# Substitutions in a nanobody directed at PhnB

The target is the putative glyoxalase superfamily protein PhnB from Micrococcales, or possibly one domain of it.

Target sequence: MDVGMWLSLTCEDADAMMRWLTVLGFEERAVFREERDPSFVQNAEYRWAKGGGVMISTSAERSAWPVRPGTAAVYLLCDDPDELHARALAAGGTSLREPDDQDYGGRVAVVRDPEGNLWSVGTYAGA

Starting nanobody (VHH) sequence: QVQLQESGGGLVQAGGSLRLSCAASGQTSGIRYMGWFRQAPGKEREFVALINLKRDSTYYADSVQGRFTISRDNAETTVYLQMNSLKPEDTAVYYCAAWKRSSSSGGILIKYWGQGTQVTVSS

Backbone model:
């Protein structure tokens, strides 16, 4: 099944962010590195089991892509926000909001990844 | 404002067991998680085990799953790491960590580190 929506993350340390995605439970699908500098990730592709994906690239000084590392906000639909919150702490993330029940029966937590992007993880599937 | 004291490290032969302890003191009210990380020479600090003190759920790195067990006492101020079937690659400084609420309203957690205890596994 093709993924129709991809988040693009520009990273200062792409390998650290790839580890973050793996610990959270993303599936690594492809990694393309510069041949002469393997620390530079041209593109790495990760899929979320409930749909969507993330593309990782190393930040470049003269990139035509004007997004600064650490400025994204992401919502992940999941069955167990408590588990994802714990995985985020294990992966070096910071807890901004512990898992908490919402008035409408959903549950959500908010964490910050090592580069400062925000990740909300929750049971609410959208309208 | 939270102090973490590790103990129980030492030298042990491969296949042996060791039990680490971490006692939290100071302003320990509001600690939500405690856990263990380790750092071998020349490597980055890596996650070992974590326990949620409200739910008692536990989480382990793949490399230690089935060999290590994190637990706590009923007072919620001390956690333990039981390490069985030790291998030379488990040799590292083991650090205790605690995550405490930054305010009574909760949400943001602040991480505190212990000073570390050396575990050496000889072949």
């Amino acid at each position: 099944m093709d993924v129709g929506m991809w988040l693009s993350l520009t990273c200062e340390d792409a390998d650290a962010m790839m580890r973050w995605l793996t610990v959270l439970g993303f599936e690594e699908r492809a990694v393309f590195r510069e041949e002469r500098d393997p620390s530079f990730v041209q593109n790495a592709e990760y899929r979320w089991a409930k749909g969507g994906g993330v593309m990782i690239s190393t930040s470049a000084e003269r990139s035509a892509w004007p997004v600064r590392p650490g400025t994204a906000a992401v919502y992940l639909l999941c069955d167990d926000p408590d588990e994802l919150h714990a995985r985020a702490l294990a992966a070096g993330g910071t807890s901004l909001r512990e898992p908490d029940d919402q008035d409408y029966g959903g549950r959500v937590a908010v964490v910050r990844d090592p580069e400062g992007n925000l990740w909300s993880v929750g049971t609410y599937a959208g309208a | 404002q939270v102090q973490l004291q590790e103990s129980g490290g030492g030298l042990v032969q491969a296949g042996g067991s060791l039990r680490l302890s971490c006692a939290a003191s100071g302003q320990t009210s509001g600690i939500r998680y405690m856990g263990w990380f380790r750092q071998a020479p020349g490597k980055e600090r890596e996650f070992v085990a974590l326990i949620n003190l409200k739910r008692d759920s536990t989480y382990y790195a793949d490399s230690v799953q089935g060999r290590f067990t994190i637990s706590r006492d009923n007072a919620e101020t001390t956690v333990y790491l039981q390490m069985n079937s030790l291998k030379p690659e488990d040799t590292a400084v083991y650090y205790c960590a605690a995550w405490k609420r930054s305010s009574s309203s909760g949400g943001i957690l602040i991480k505190y580190w212990g000073q570390g205890t050396q575990v050496t596994v000889s072949s």

The site on the target combines an acidic patch (Asp80, Asp82, Glu83), a largely nonpolar helix face (His85, Ala86, Leu89, Ala90) and a strand running through Ser95 and Leu96 toward Glu98. Both chains are numbered sequentially, without an antibody scheme.

Nothing here is measured in a laboratory: structures and outcomes alike are computed predictions. Each variant is built on, and compared with, the template, meaning the best design so far.

## Y33F and W99Y

Together, Y33F and W99Y are predicted to be strongly deleterious. In the template, CDR1 residue Tyr33 hydrogen-bonds to target His85 and lies against His85 and Leu89, while CDR3 residue Trp99 also covers Leu89. Phenylalanine lacks the hydroxyl needed for that bond. This may matter, but the variant cannot be placed reliably on the target, and the two effects cannot be separated.

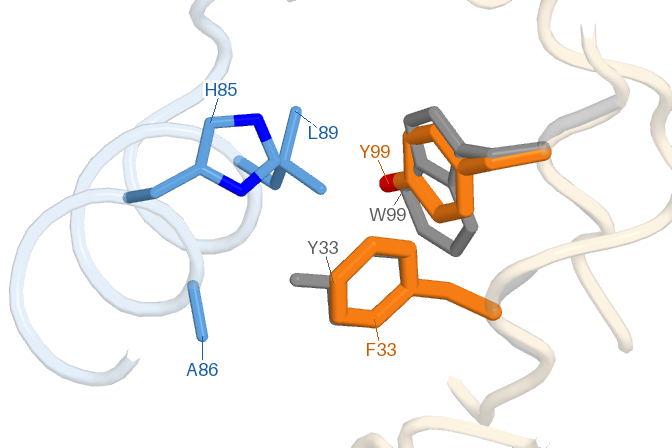
Y33F and W99Y near target His85, Ala86 and Leu89, with old side chains gray, new ones orange and target residues blue. Only one of the repeated predictions is pictured each time, with dashes for its possible hydrogen bonds; the text goes by what most predictions agree on, which may be fewer bonds.

## Y33L and G107P

Combining Y33L with G107P gives a far poorer predicted binder. Leucine removes the ring and hydroxyl that meet target His85. The backbone of Gly107, in CDR3, hydrogen-bonds to target Ser95 and Glu98, and proline, which is rigid and has no amide hydrogen, could disturb this arrangement. No dependable complex emerges to test either explanation.

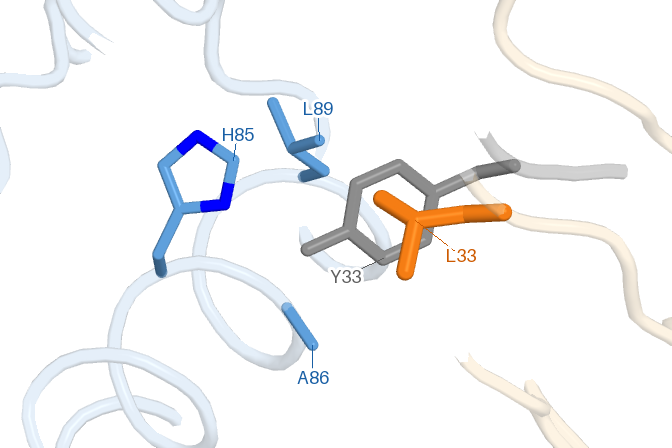
Y33L beside target His85, Ala86 and Leu89.

## R55T, G107L and L109M

Predicted affinity falls sharply with R55T, G107L and L109M. Threonine cannot reproduce the salt bridge from CDR2 residue Arg55 to target Asp82, though it removes a positive charge near target Arg107. The other substitutions alter the CDR3 segment where Leu109 pairs its backbone with target Ser95 and rests against Ser95 and Glu98. The variant's placement is too uncertain to reveal which change is costly.

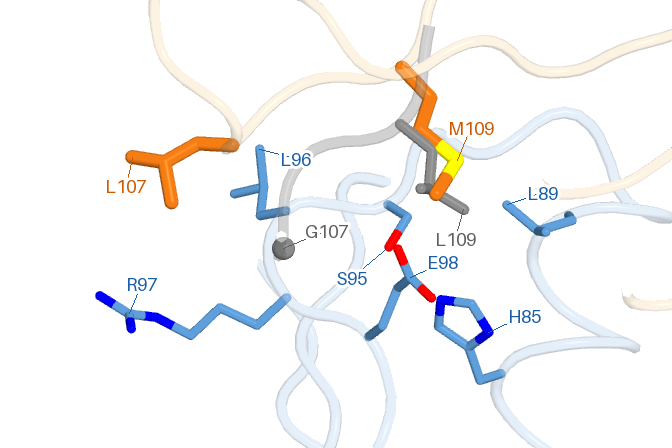
L109M and G107L with target His85, Leu89 and Ser95 through Glu98.

## W99Y and K111V

The pair W99Y and K111V is predicted to be beneficial. The smaller ring of Tyr99 still meets target Leu89, and binder Leu50 now reaches that residue too, although Gly107 loses its hydrogen bond to target Ser95. Neither lysine nor valine at CDR3 position 111 contacts the target consistently. Closer nonpolar packing around Leu89 is a plausible reason for the gain, and this variant becomes the template.

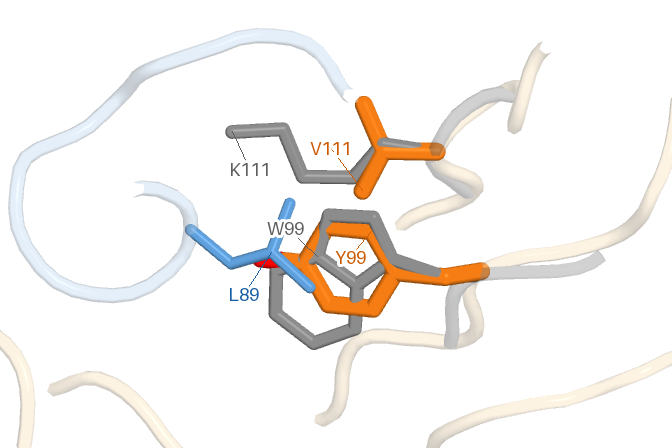
W99Y and K111V with target Leu89.

## Y59F and Y99V

Introducing Y59F and Y99V is expected to hurt considerably. Tyr59, in CDR2, lies over target Glu83 and Ala86, and phenylalanine keeps its ring without the hydroxyl. Valine at position 99 may cover target Leu89 less fully than tyrosine, but the new contacts cannot be modelled with confidence.

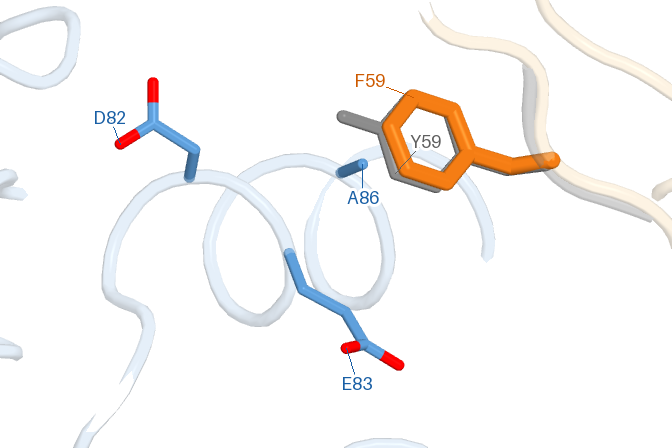
Y59F near target Asp82, Glu83 and Ala86, with the variant laid onto the template's pose.

## S57R and I108T

With S57R and I108T, predicted affinity rises. Ser57, in CDR2, has no regular partner, whereas Arg57 forms salt bridges with target Asp80 and Glu83. In CDR3, Thr108 is branched like isoleucine and preserves the contact with target Leu96. A long, positive side chain reaching the acidic patch is the likelier source of the gain, though neither change is tested alone. Both enter the template.

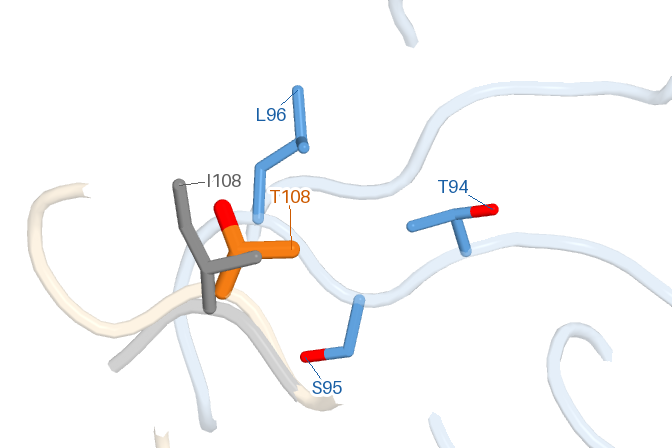
I108T beside target Thr94, Ser95 and Leu96.

## R57S and V111D

The variant carrying R57S and V111D is a much poorer predicted binder. Returning to serine removes the salt bridges to target Asp80 and Glu83. Asp111, like the valine it replaces, makes no lasting contact, but it adds negative charge to a binder facing an acidic site. Binder Thr108 also leaves target Leu96, and a salt bridge gained between binder Arg55 and target Asp82 evidently does not compensate.

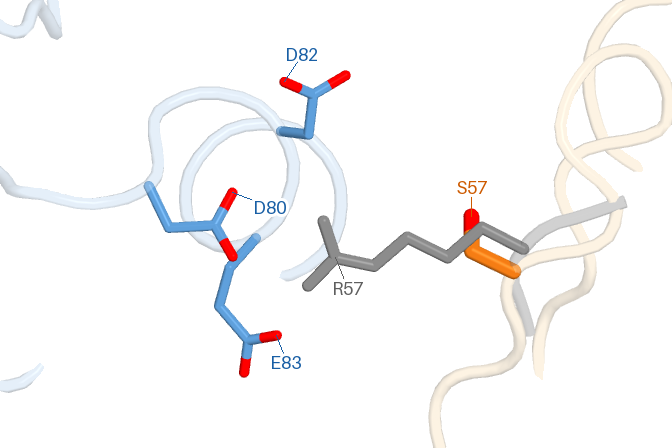
R57S opposite target Asp80, Asp82 and Glu83.

## Y99W and G107V

Making Y99W alongside G107V is predicted to be highly deleterious. Trp99 keeps target Leu89 and adds packing and a hydrogen bond to the backbone at Ala86. Val107 gains a backbone bond with target Glu98, where glycine only grazed Ser95 and Leu96. However, the nanobody shifts, and its Tyr33 trades target His85 and Leu89 for Asp82 and Pro99. New local contacts need not improve the interface as a whole.

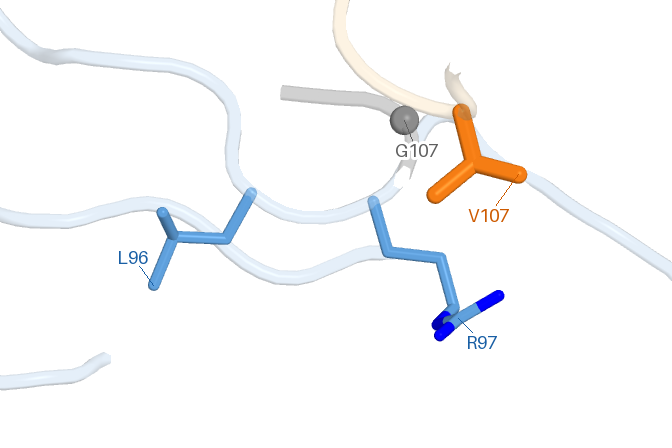
G107V beside target Leu96 and Arg97.

## Y33L, Y99R and G106I

Predicted affinity drops steeply when Y33L, Y99R and G106I are combined. The binder loses the Tyr33 hydrogen bond to target His85 and the aromatic rings against Leu89, a nonpolar residue poorly matched to arginine. Gly106 has no stable contact, but isoleucine could restrict CDR3. These remain inferences, since no reliable binding orientation is found.

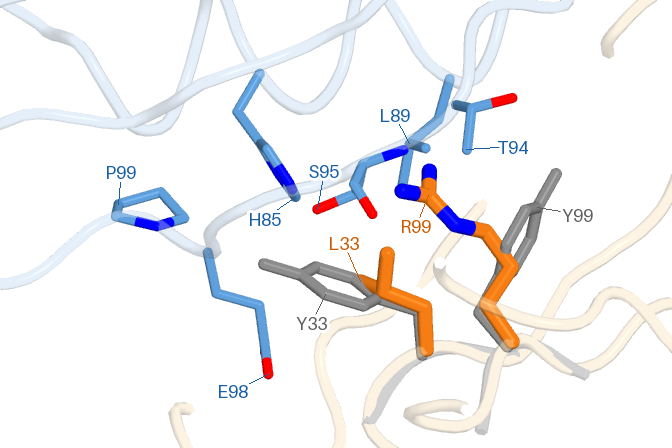
Y33L and Y99R laid onto the template's pose, with target His85, Leu89, Thr94, Ser95, Glu98 and Pro99.

## T108S and L109M

The substitutions T108S and L109M are expected to hurt substantially. Thr108 sits against target Leu96, whereas serine, lacking its methyl group, only brushes Thr94, Ser95 and Leu96. Met109 retains leucine's contacts with target Ser95 and Glu98, and binder Arg101 gains a salt bridge to Glu98. Looser packing at position 108 is therefore the most visible candidate for the loss.

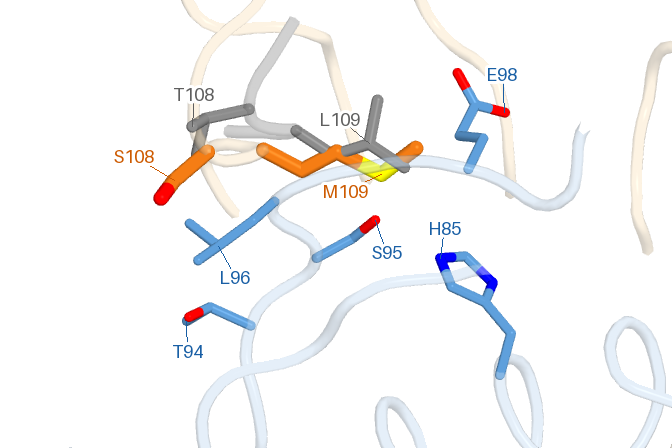
L109M and T108S with target His85, Thr94, Ser95, Leu96 and Glu98.

## Y59V and Y99F

Pairing Y59V with Y99F yields a far poorer predicted binder. Phe99 keeps the contact with target Leu89, but Val59 reaches only Glu83, where tyrosine also covered Ala86. The nanobody moves: its Tyr33 leaves target His85 and hydrogen-bonds to Glu98, while its Phe47 meets target Glu83 and Arg87. The ring at position 59 may help seat CDR2 on the helix.

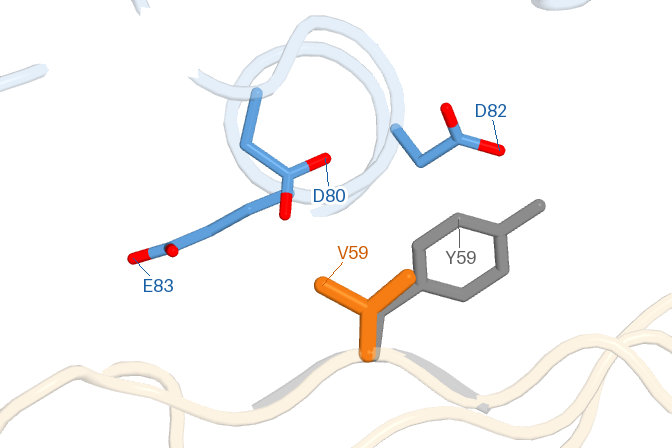
Y59V near target Asp80, Asp82 and Glu83, with the old binder laid onto the new pose.

## R57Y and L109A

In combination, R57Y and L109A are predicted to be severely deleterious. Uncharged tyrosine cannot form the salt bridges to target Asp80 and Glu83. Alanine could retain the backbone bond to target Ser95, but offers little surface to Ser95 and Glu98. Either loss might explain why the variant has no well-defined position on the target.

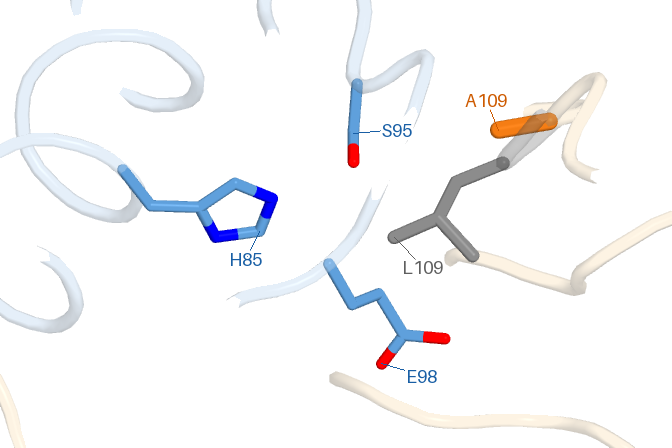
L109A laid onto the template's pose, beside target His85, Ser95 and Glu98.

## Y99F, G107S and L109M

The variant with Y99F, G107S and L109M is a better predicted binder. Phe99 contacts target Ala86 as well as Leu89. Met109 gives up target Ser95, including the backbone bond, and lies against Leu89 and Glu98, while Ser107, like glycine, only skims the strand. The nanobody also shifts, so that its Tyr33 hydrogen-bonds to target Asp82 instead of His85 and its framework Glu44 meets target Arg19.

Fuller nonpolar coverage of the helix may account for the gain. Y99F and L109M each appear in earlier, poorer variants, so their value probably depends on the accompanying changes. All three substitutions pass into the template.

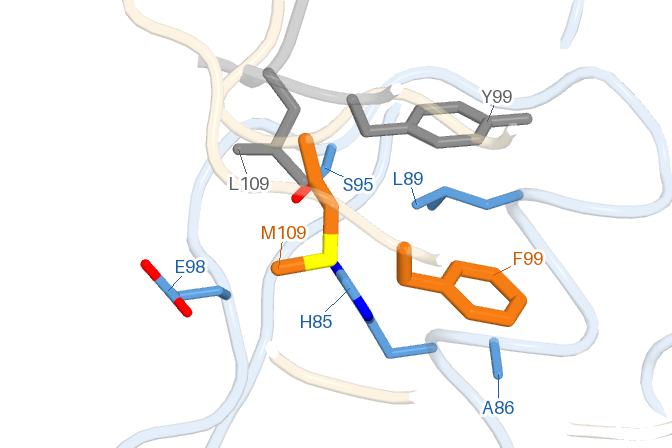
L109M and Y99F with target His85, Ala86, Leu89, Ser95 and Glu98.

## F99I and S107H

With F99I and S107H, predicted affinity falls markedly. Ile99 still touches target Ala86 and Leu89, while His107 loses serine's faint contact with the strand. Binder Met109 gains contacts with target His85 and Ser95, but neighbouring Thr108 loses its backbone bond to Ser95 and its packing against Leu96. The template's salt bridge from Arg55 to target Asp101 also breaks, suggesting that the cost is largely indirect.

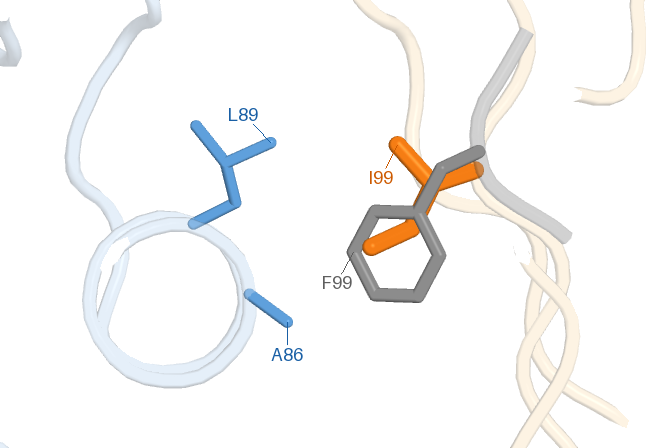
F99I against target Ala86 and Leu89.

## Y33F and V111I

Adding Y33F and V111I is expected to hurt greatly. Phe33 rests against target Asp82 and Pro99 but cannot donate tyrosine's hydrogen bond to the aspartate. Val111 contacts target Leu89 in this template, and isoleucine extends to Ala90 as well. Meanwhile, binder Thr108 loses its bonds to target Ser95 and its contact with Leu96. The extra nonpolar contact apparently cannot offset these losses.

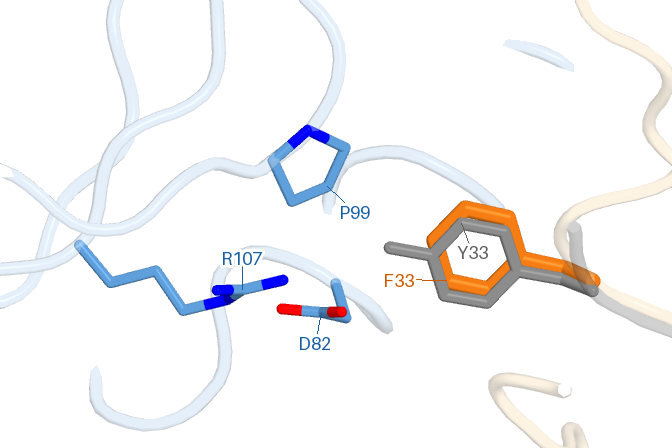
Y33F among target Asp82, Pro99 and Arg107.

## Y33F and F99G

The combination of Y33F and F99G is predicted to be strongly deleterious. It removes both the hydroxyl that bonds to target Asp82 and the side chain covering Ala86 and Leu89. Glycine probably leaves a gap over the helix, although the modelled complex is too uncertain to show this.

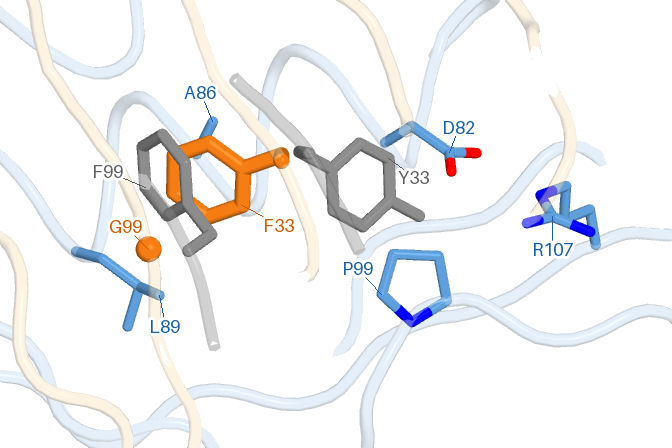
Y33F and F99G with target Asp82, Ala86, Leu89, Pro99 and Arg107.

## R32Y, Y33Q and Y59H

Finally, R32Y, Y33Q and Y59H give a much poorer predicted binder. Tyrosine cannot replace the salt bridge from binder Arg32 to target Glu98. Tyr33 and Tyr59 both hydrogen-bond to target Asp82, and Tyr59 also spans Asp80 and Glu83. Glutamine and histidine can donate hydrogen bonds but may lack the reach; no trustworthy placement is available to check.

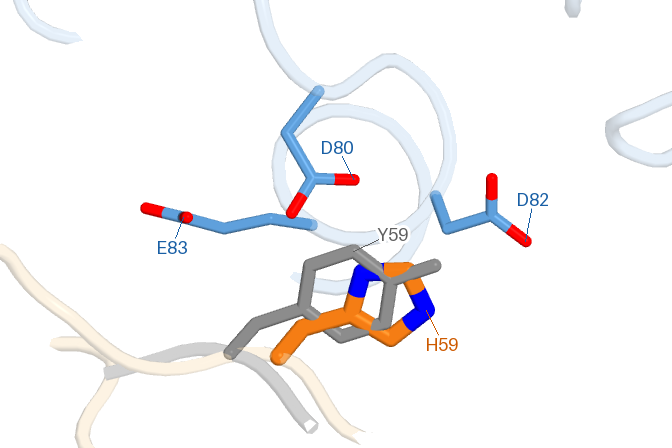
Y59H opposite target Asp80, Asp82 and Glu83.

## The design with S57R, W99F, G107S, I108T, L109M and K111V

The best design overall is the template produced by Y99F, G107S and L109M, which also retains S57R, I108T and K111V. It is a far better predicted binder than the starting nanobody, and its interface is modelled with confidence.

Final sequence: QVQLQESGGGLVQAGGSLRLSCAASGQTSGIRYMGWFRQAPGKEREFVALINLKRDRTYYADSVQGRFTISRDNAETTVYLQMNSLKPEDTAVYYCAAFKRSSSSGSTMIVYWGQGTQVTVSS

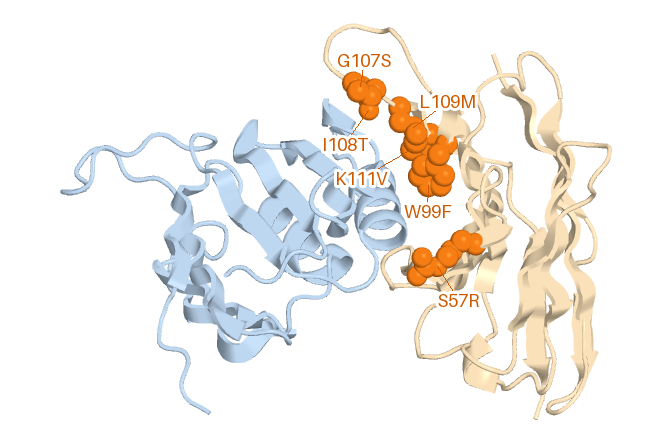
The final complex, with the target pale blue, the binder pale orange and side chains that differ from the start as orange spheres.

## What PhnB wants from a binder

Around the target's acidic residues, the predictions favor arginines and hydrogen-bond donors. Binder Arg57 pairs with target Asp80, Arg55 with target Asp101, and Arg32 and Arg101 with target Glu98, while binder Tyr33, Asn52 and Tyr59 converge on target Asp82.

Over target Ala86, Leu89 and Ala90, they favor nonpolar cover: an aromatic ring at binder position 99, supported by Leu50, Met109, Val111 and framework Phe37 and Trp113. Along the strand, they favor a small residue at binder position 107 and a branched one at 108, where threonine both hydrogen-bonds to target Ser95 and lies against Leu96.

The predictions disfavor variants that replace binder Tyr33, Tyr59 or Arg57, remove the ring at 99, put anything larger than serine at 107, add an acid at 111 or loosen the contact with target Leu96. Because every variant carries several substitutions, these preferences describe combinations and do not establish the effect of any residue alone.